Antibody Fv substitutions against a DUF2850 domain-containing protein

The target was a DUF2850 domain-containing protein from Pseudomonadota, possibly a single domain of the full protein.

Target sequence: MIKKQSGNASSQFLLWLLVLVNTAGIAYYYYNTEIKAKQIPNLVGTWSGVNLTVSDEKGYKTWDDKTVTITEQQDRRFRGTFTYADGTKNFFGVIYPDNKSFTWVSTPSHGFVHGRILDDNTIGTCYVETWEHATAGCATLSRQK

The site comprised two stretches of strand and loop, E57 to K66 and T83 to T88. The first mixed acidic and basic side chains around the aromatic W63. The second placed the acidic D86 in a loop between the small residues A85 and G87.

Starting antibody Fv: VH: QVQLQESGPGLVKPSETLSLTCTVSGFSVSGYFLHWVRQAPGKGLEWLGVITNGGTAKYNTPFTSRLTISVDTSKNQFSLKLSSVTAADTAVYYCARLSDEAFVHWGQGTLVTVSS VL: EIVLTQSPDFQSVTPKEKVTITCRASQSVTFNLHWYQQKPDQSPKLLIKHVDVLASGIPSRFSGSGSGTDFTLTINSLEAEDAATYYCQQRRITTATFGQGTKLEIK

Co-folded model of the target and the binder:
């Protein structure tokens, strides 16, 4: 009984089907572990929480009405506003390449924010300013619905 | 330096509209919430309302039907209109701005008398 | 609506004495309470911001205390120039309310 060395059409079909299934499995794994994990977080929304500050002028204070609104985001770059009793300030920020941290500056201001993305609905922000009055403060902000 | 200055007619007839303008310098009206406060002769301070830098106004409850606050960013001014005035609306009217969350900046005030 | 009630409405005081003025809010204002001084025919002047922080240029004889609903303005050693009307004021982000005022006169 002599066997052909080459496969027949049925054997080649089964080989191609196995390659397709494995390729689909590899593509699914790669999407879930590499691409999705590297997606830039979307920070657009309104965020509010308690702000704890310390400064040379005011000492230790708690502010229970900190609210910021991120209105636009383009790739890692975002902008927004925050409102306080005097008025509304604009801020402009960037998400770090690690997708876990960000920073922003505002105008008018002589300070900046360092922040961390804690989860989809929670960010931590710390403000520092050295001129004219030294101020540091941190808030854990929750996304509002 | 931040300055605010009220201007407008000092005498208004009953039932007419009181109209005042605040001209500011040292800052842009587009950056701040801008307030009106009044004081009847011999009486205390009464907060009237505010215009936000987005153009939305909020008014003290007794004035919601009669009071309009507006802003003109091209002239760096904001204005007050109080309709259907009576003698009870005779007061010194102040425009004011906050700094560090408190009323630091006040105009000199302008007396408006409502009389026939 | 937050109502601020000052006490007393009027007080005649002797120079060098300690004066205490109170302000009670109808609901908590946390630290969003400020004090103003107004002399006849003048605009109000900020004395104390955020309960206990002296405004720029205000003499150290003025002090503030309290939290929540009960606040106090203290003039530790009254001077003749302190004869004026004093107002407490609370604010929310956009809105504000003044107390009815406390007039101080010199004996």
């Amino acid at each position: 009984m002599i066997k052909k060395q080459s496969g027949n059409a049925s054997s080649q079909f089964l080989l191609w089907l196995l390659v397709l299934v494995n390729t689909a499995g590899i593509a699914y794994y790669y999407y879930n572990t590499e691409i999705k994990a590297k997606q830039i977080p979307n920070l657009v929304g309104t965020w509010s929480g308690v702000n704890l500050t310390v400064s040379d002028e005011k000492g230790y204070k708690t502010w229970d009405d900190k609210t910021v609104t991120i209105t636009e985001q383009q790739d890692r770059r975002f902008r927004g506003t925050f409102t306080y009793a005097d008025g509304t300030k604009n801020f402009f920020g960037v998400i770090y390449p690690d997708n876990k941290s960000f920073t922003w500056v505002s105008t008018p201001s002589h300070g900046f924010v360092h922040g961390r993305i804690l989860d989809d609905n929670t960010i931590g922000t710390c403000y520092v300013e050295t001129w004219e009055h030294a101020t540091a403060g941190c808030a854990t902000l929750s996304r509002q619905k | 330096q931040v300055q605010l200055q009220e201007s407008g007619p000092g005498l208004v007839k009953p039932s007419e509209t009181l109209s005042l303008t605040c001209t500011v310098s040292g800052f842009s009206v587009s950056g701040y919430f801008l307030h009106w406060v009044r004081q009847a002769p011999g009486k205390g301070l009464e907060w009237l309302g505010v215009i936000t830098n987005g153009g939305t106004a909020k008014y003290n409850t007794p004035f919601t039907s009669r009071l309009t606050i507006s802003v003109d960013t091209s002239k760096n001014q904001f204005s007050l209109k109080l309709s259907s005035v009576t003698a009870a609306d005779t007061a010194v009217y102040y425009c004011a701005r906050l700094s560090d969350e408190a009323f630091v900046h006040w105009g000199q005030g302008t007396l408006v008398t409502v009389s026939s | 609506e937050i109502v601020l009630t000052q006490s007393p409405d009027f007080q005649s005081v002797t120079p060098k004495e300690k004066v205490t003025i109170t302000c009670r809010a109808s609901q908590s204002v946390t630290f969003n309470l400020h004090w103003y001084q107004q002399k006849p025919d003048q605009s109000p002047k900020l004395l104390i911001k955020h309960v206990d922080v002296l405004a720029s240029g205000i003499p150290s004889r003025f002090s503030g205390s309290g939290s929540g609903t009960d606040f106090t303005l203290t003039i530790n050693s009254l001077e003749a120039e302190d004869a004026a009307t004093y107002y407490c004021q609370q604010r929310r982000i956009t809105t504000a309310t003044f107390g009815q005022g406390t007039k101080l006169e010199i004996k």

Binder residues carry the prefix H: for the heavy chain or L: for the light chain, and target residues have no prefix. Numbering is sequential along each chain. All structures and binding changes came from computational prediction, not measurement.

In the starting design, the heavy-chain CDR loops gathered around D86, while the CDR-L2 region faced E57, K58, K61 and W63. Each candidate was made from, and compared with, the best design so far, termed the incumbent.

1. Following H:N53→T and L:R91→L, predicted binding to the target was enhanced. In CDR-H2, the asparagine had hydrogen-bonded to both the side chain and the backbone of T88. Threonine kept the side-chain bond and exchanged the other for packing against T88. In CDR-L3, the arginine had rested against A85, which the leucine only grazed. Either the added packing or the removal of a long, charged side chain may have helped, but the pairing did not separate them. Both substitutions were carried forward.

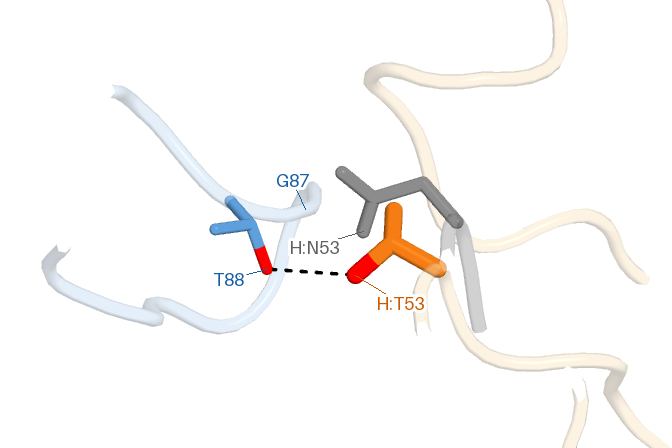
H:N53→T beside G87 and T88, with the old side chain in gray, the new one in orange and target residues in blue. Dashes in these pictures mark polar contacts in a single prediction; a bond that most other predictions lack is treated as absent in the text.

2. H:F33→Y was a predicted regression from the incumbent. The CDR-H1 phenylalanine lay across T83, A85, D86 and G87 and shared a backbone hydrogen bond with D86. Tyrosine preserved all of this except the contact with A85. Its hydroxyl found no hydrogen-bond partner on the target, suggesting that a plain nonpolar ring fitted this loop better. H:F33 was retained.

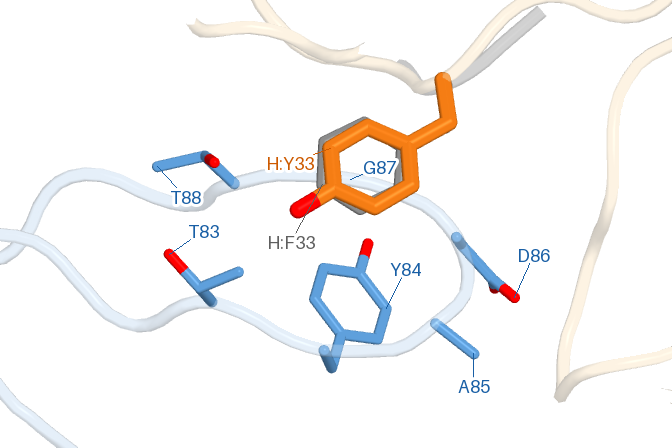
H:F33→Y with the target segment from T83 to T88.

3. L:F31→S, when placed in the incumbent, favorably shifted modelled binding. The CDR-L1 phenylalanine had made only marginal contact with K61. Serine packed against K61 and W63 and hydrogen-bonded to the backbone of T62 through both its own backbone and its hydroxyl. The smaller residue probably let the loop approach the strand closely enough to pair with it. Elsewhere, H:E101 gained a salt bridge with K66 and contact with Y84, although it also came near the like-charged D65. The backbone bond from H:G31 to T88 was lost, as was the packing of H:T53 against T88 and of L:V53 against E57. This candidate became the incumbent.

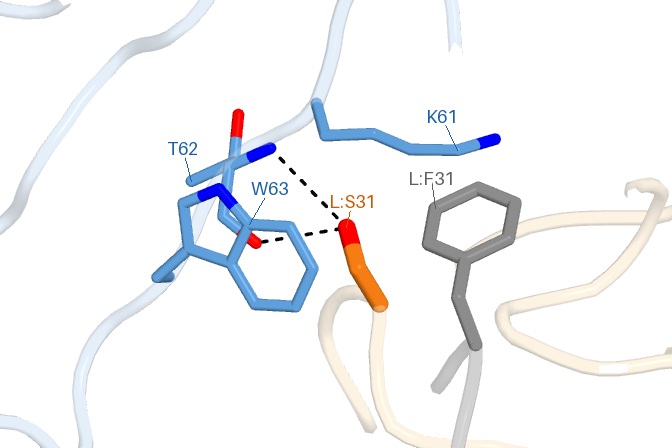
L:F31→S beside K61, T62 and W63.

4. Following H:G31→D and the reversion L:L91→R, computed binding was reduced. In CDR-H1, aspartate formed a backbone hydrogen bond with T88, where glycine had only brushed G87 and T88. The arginine kept the leucine's contact with A85 and added a salt bridge with D65. However, H:E101 lost K66 and Y84, and L:T30 no longer packed against D64. These losses may have outweighed the new bonds, though neither substitution could be blamed alone. The pair was discarded.

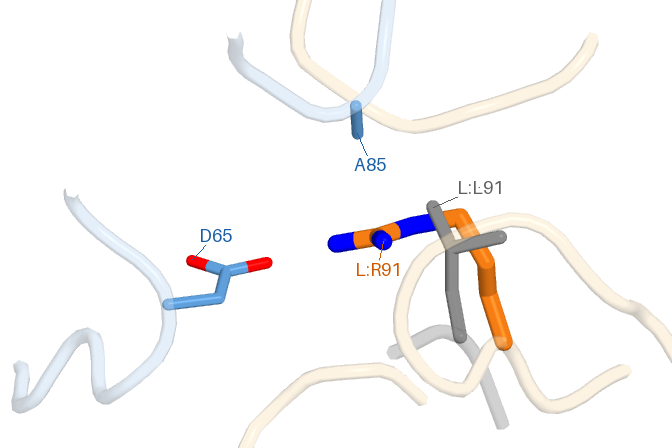
L:L91→R beside D65 and A85.

5. The candidate carrying H:Y32→W and L:N32→D was a large predicted regression from the incumbent. In CDR-H1, tryptophan leaned on D86 as tyrosine had. In CDR-L1, the asparagine's hydrogen bond to D65 disappeared, and the aspartate lay against W63 instead. An amide can donate a hydrogen bond to a carboxylate, whereas a second carboxylate repels it, which offered a plausible explanation without excluding an effect of the larger ring. The heavy chain regained contacts with T88, but H:E101 left Y84 and L:T30 left D64. Neither substitution was kept.

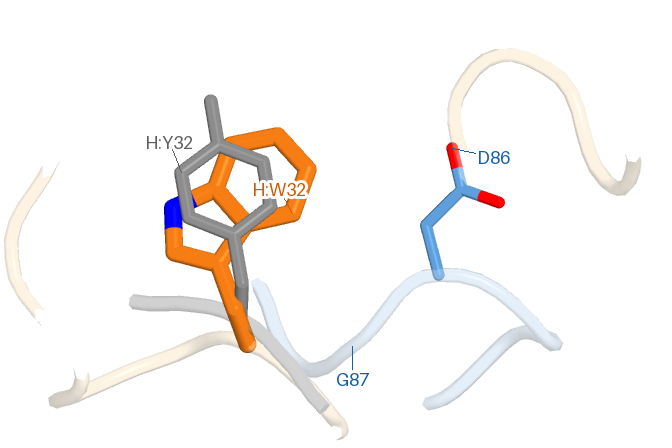
H:Y32→W beside D86 and G87.

6. L:S31→E and L:H50→E, when placed in the incumbent, shifted predicted binding very unfavorably. The serine had paired with the backbone of T62, while the CDR-L2 histidine had packed against K58 and W63 and bonded to K61 through its backbone. The candidate could not be placed reliably on the target, so its contacts were unknown. Although lysines lay nearby, both positions may have depended more on close fit than on charge attraction. The incumbent stood.

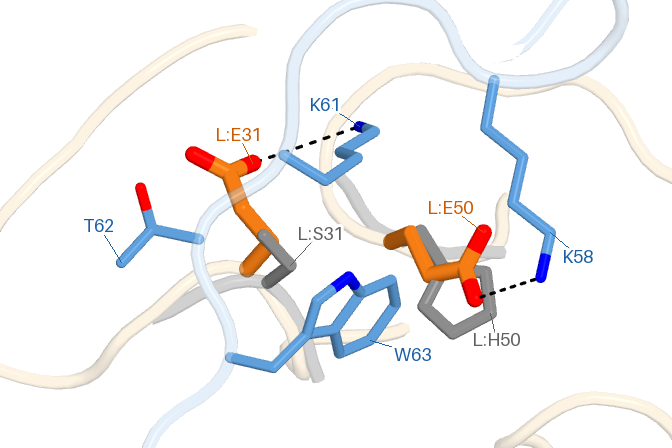
L:H50→E and L:S31→E with K58, K61, T62 and W63.

7. Following H:E101→L, modelled binding was reduced. This CDR-H3 glutamate had formed a salt bridge with K66, packed against Y84 and A85, and hydrogen-bonded to D86 through its backbone. Leucine kept only the A85 contact. L:N32 also lost its bond to D65, while L:T30 gained one to the backbone of T62. The glutamate's interactions were apparently worth more than relief from its repulsion with D65, and it was retained.

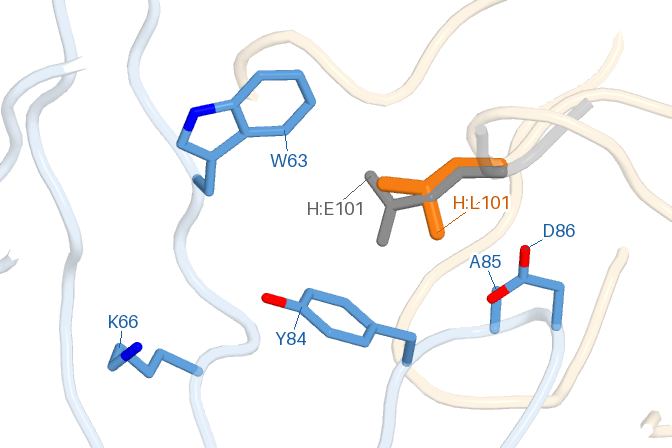
H:E101→L among W63, K66, Y84, A85 and D86.

8. H:S99→L with H:D100→Y represented a large regression in computed binding. Within CDR-H3, the serine had scarcely reached D86. The aspartate, though close to the acidic E57, had held a salt bridge with K58 and a bond from its backbone to D86. No dependable bound arrangement emerged for the candidate. Loss of the charge pair, added bulk in a short loop, or both could have been responsible. Both substitutions were dropped.

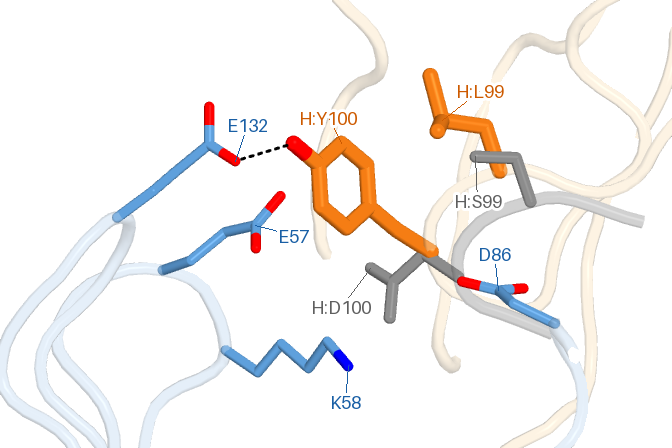
H:D100→Y and H:S99→L with E57, K58, D86 and E132.

9. The reversion H:T53→N and H:A57→P, when placed in the incumbent, left predicted binding about where it was. Asparagine lost the threonine's hydrogen bond to T88 and only skimmed G87 and T88. Neither alanine nor proline, farther along CDR-H2, contacted the target consistently. The T88 bond therefore seemed dispensable in this background, unless the proline compensated for its loss. The incumbent was unchanged.

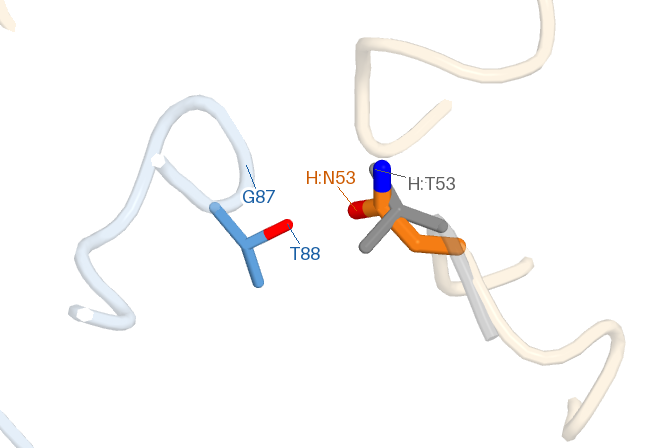
H:T53→N beside G87 and T88.

10. Following H:G31→D and H:K58→Y, predicted binding was enhanced. Local contacts did not explain the result. The aspartate exchanged the glycine's slight contact with G87 and T88 for slight contact with D86, and neither lysine nor tyrosine in CDR-H2 steadily engaged the target. However, L:I93 in CDR-L3 newly packed against T83 and Y84, suggesting an indirect adjustment of the interface. H:G31→D had also appeared in the unfavorable candidate 4 with a different partner, so its own contribution remained unresolved. Both substitutions were carried forward.

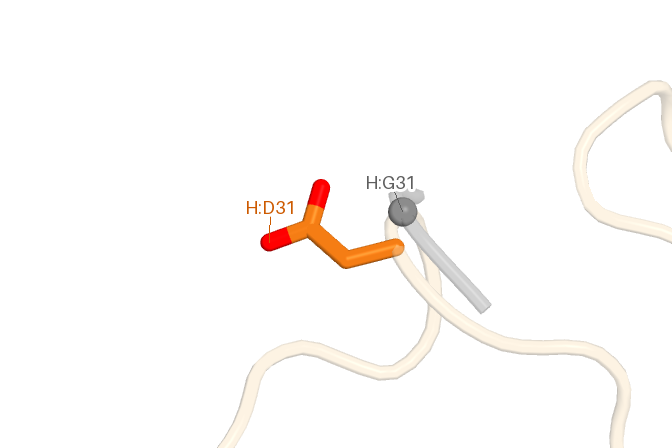
H:G31→D, with no target residue near enough to be drawn.

11. The combination of H:S99→R and L:K49→N was a large predicted regression from the incumbent. The framework lysine had formed a salt bridge with E57, whereas asparagine hydrogen-bonded to K58. The arginine, replacing a serine with little target contact, took over the bridge to E57. H:D31 gained a backbone bond with T88 and, along with H:Y32, reached P108, but H:E101 lost K66 and Y84. Engaging E57 from the other chain may have drawn the Fv out of a better position. The candidate was set aside.

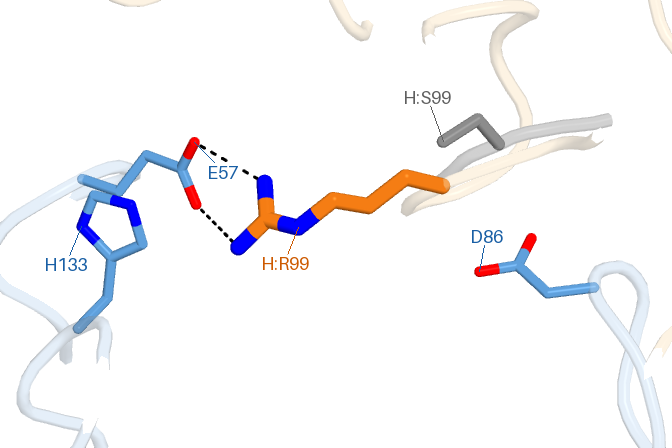
H:S99→R with E57, D86 and H133.

12. H:T53→D and H:E101→D, when placed in the incumbent, shifted modelled binding sharply for the worse. The threonine had bonded to T88, and the glutamate had engaged K66, Y84, A85 and D86. The resulting complex was too uncertain for contacts to be assigned. A shorter acid in CDR-H3 might have fallen short of K66 while still repelling D65, although the new charge in CDR-H2 could also have contributed. Neither substitution was adopted.

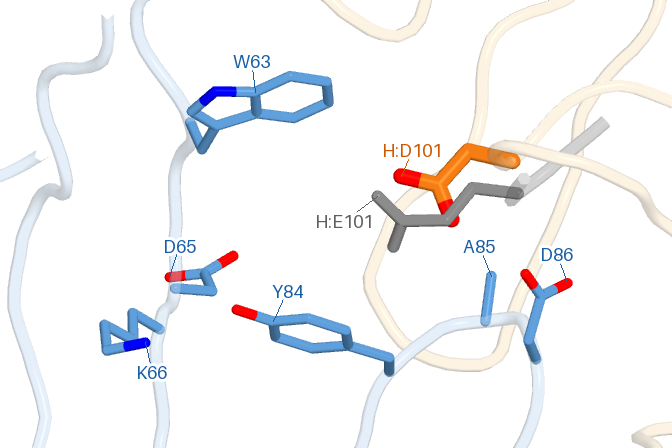
H:E101→D among W63, D65, K66, Y84, A85 and D86.

13. Following H:T53→L and L:S31→D, computed binding was greatly reduced. Each substitution removed a hydroxyl that had bonded to the target, at T88 and the backbone of T62 respectively, and no reliable placement was obtained. Because candidate 9 had tolerated losing the T88 bond, the likelier causes were the charge introduced against the T62 strand or the leucine's nonpolar bulk. The incumbent was retained.

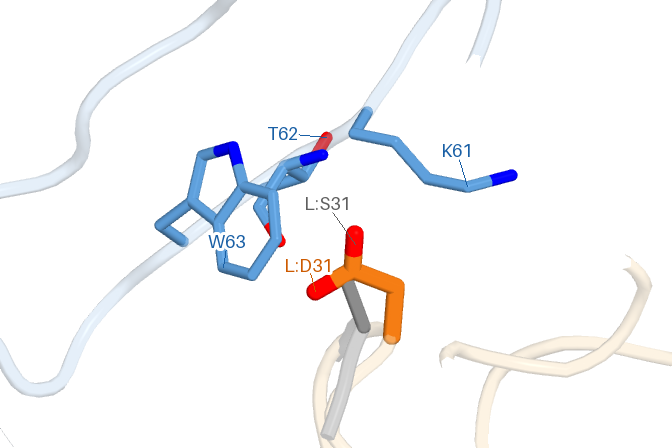
L:S31→D beside K61, T62 and W63, with the candidate laid onto the earlier design's pose.

14. H:S99→I alone was a large regression in predicted binding. The serine had made only glancing contact with D86, yet its replacement left the Fv without a well-defined position on the target. Direct contacts thus did not account for the effect. Together with the leucine and arginine in candidates 8 and 11, the result suggested that CDR-H3 needed a small residue here to hold its shape. H:S99 was kept.

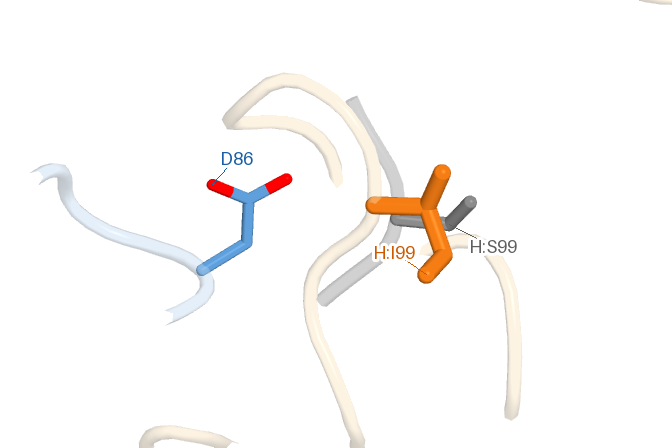
H:S99→I beside D86.

15. H:D100→E, when placed in the incumbent, unfavorably shifted computed binding. Both acids formed a salt bridge with K58, bonded to D86 through the backbone and sat near E57, so the contacts offered no explanation. The extra methylene may have added flexibility or placed the charge less well between K58 and E57. The aspartate remained.

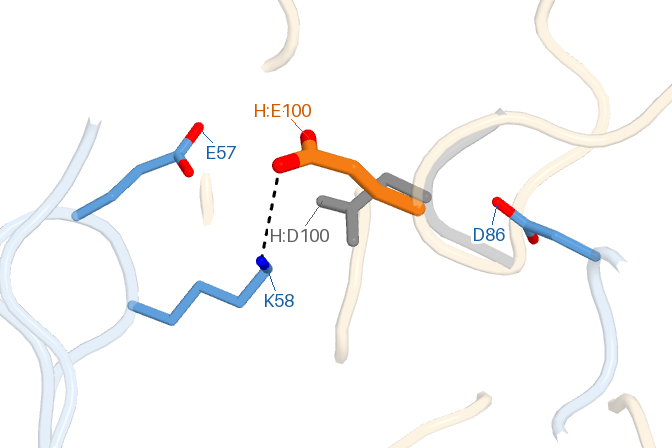
H:D100→E with E57, K58 and D86.

16. Following H:T53→S and H:L98→D, predicted binding was greatly reduced. The threonine had bonded to T88, and the CDR-H3 leucine had packed against A85 and D86. The candidate yielded no trustworthy complex. Since serine conserved the hydroxyl, the more probable cause was the exchange of nonpolar packing for a negative charge beside D86, although that substitution was not tested alone. Both were discarded.

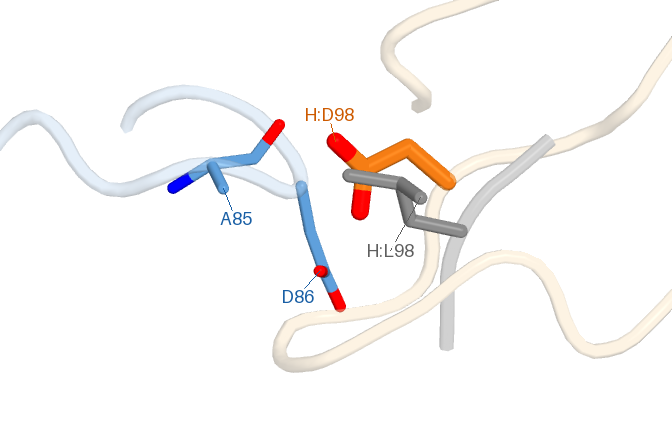
H:L98→D beside A85 and D86, with the candidate laid onto the earlier design's pose.

The best design overall was candidate 10, which carried H:G31→D, H:N53→T, H:K58→Y, L:F31→S and L:R91→L. It was predicted to bind far better than the starting design, and its interface was modelled with moderate confidence.

Final sequences: VH: QVQLQESGPGLVKPSETLSLTCTVSGFSVSDYFLHWVRQAPGKGLEWLGVITTGGTAYYNTPFTSRLTISVDTSKNQFSLKLSSVTAADTAVYYCARLSDEAFVHWGQGTLVTVSS VL: EIVLTQSPDFQSVTPKEKVTITCRASQSVTSNLHWYQQKPDQSPKLLIKHVDVLASGIPSRFSGSGSGTDFTLTINSLEAEDAATYYCQQLRITTATFGQGTKLEIK

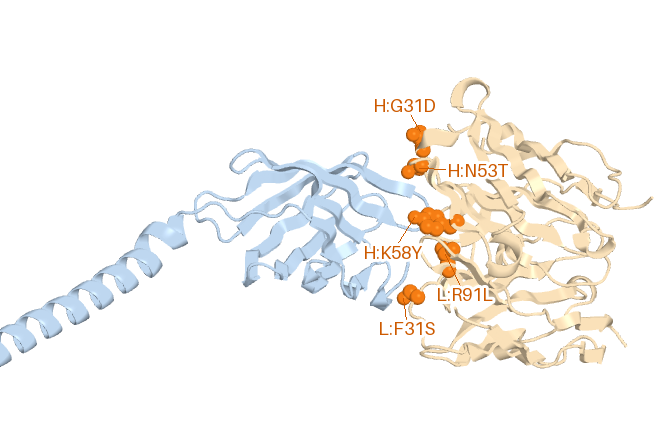
The final complex, with the target in pale blue, the binder in pale orange and side chains that differ from the start as orange spheres.

Overall, the predictions favored a binder that held both stretches of the site at once. Against the A85 to G87 loop, they favored nonpolar packing from H:F33 and probably H:L98. Against the K61 to W63 strand, they favored a small hydroxyl residue, L:S31, which paired with the backbone of T62 and gave the only gain traced to a single substitution. The amide of L:N32 at D65 and the ring of L:H50 at K58 and W63 flanked that contact. In CDR-H3, the preferred arrangement was a small H:S99, an aspartate at H:100 facing K58 and a glutamate at H:101 reaching K66 and Y84. The final model also paired L:K49 with E57, L:D52 with K61 and L:R92 with D64, and packed L:I93 against T83 and Y84.

The predictions disfavored enlarging H:S99, adding a hydroxyl to H:F33, lengthening H:D100 and making H:E101 nonpolar. On the weaker evidence of paired substitutions, they also disfavored shortening H:E101, removing the charge of L:K49, and placing acids at L:31, L:32, L:50 or H:98. New salt bridges did not improve predicted binding when they came with the loss of the contacts from H:E101 to K66 and Y84.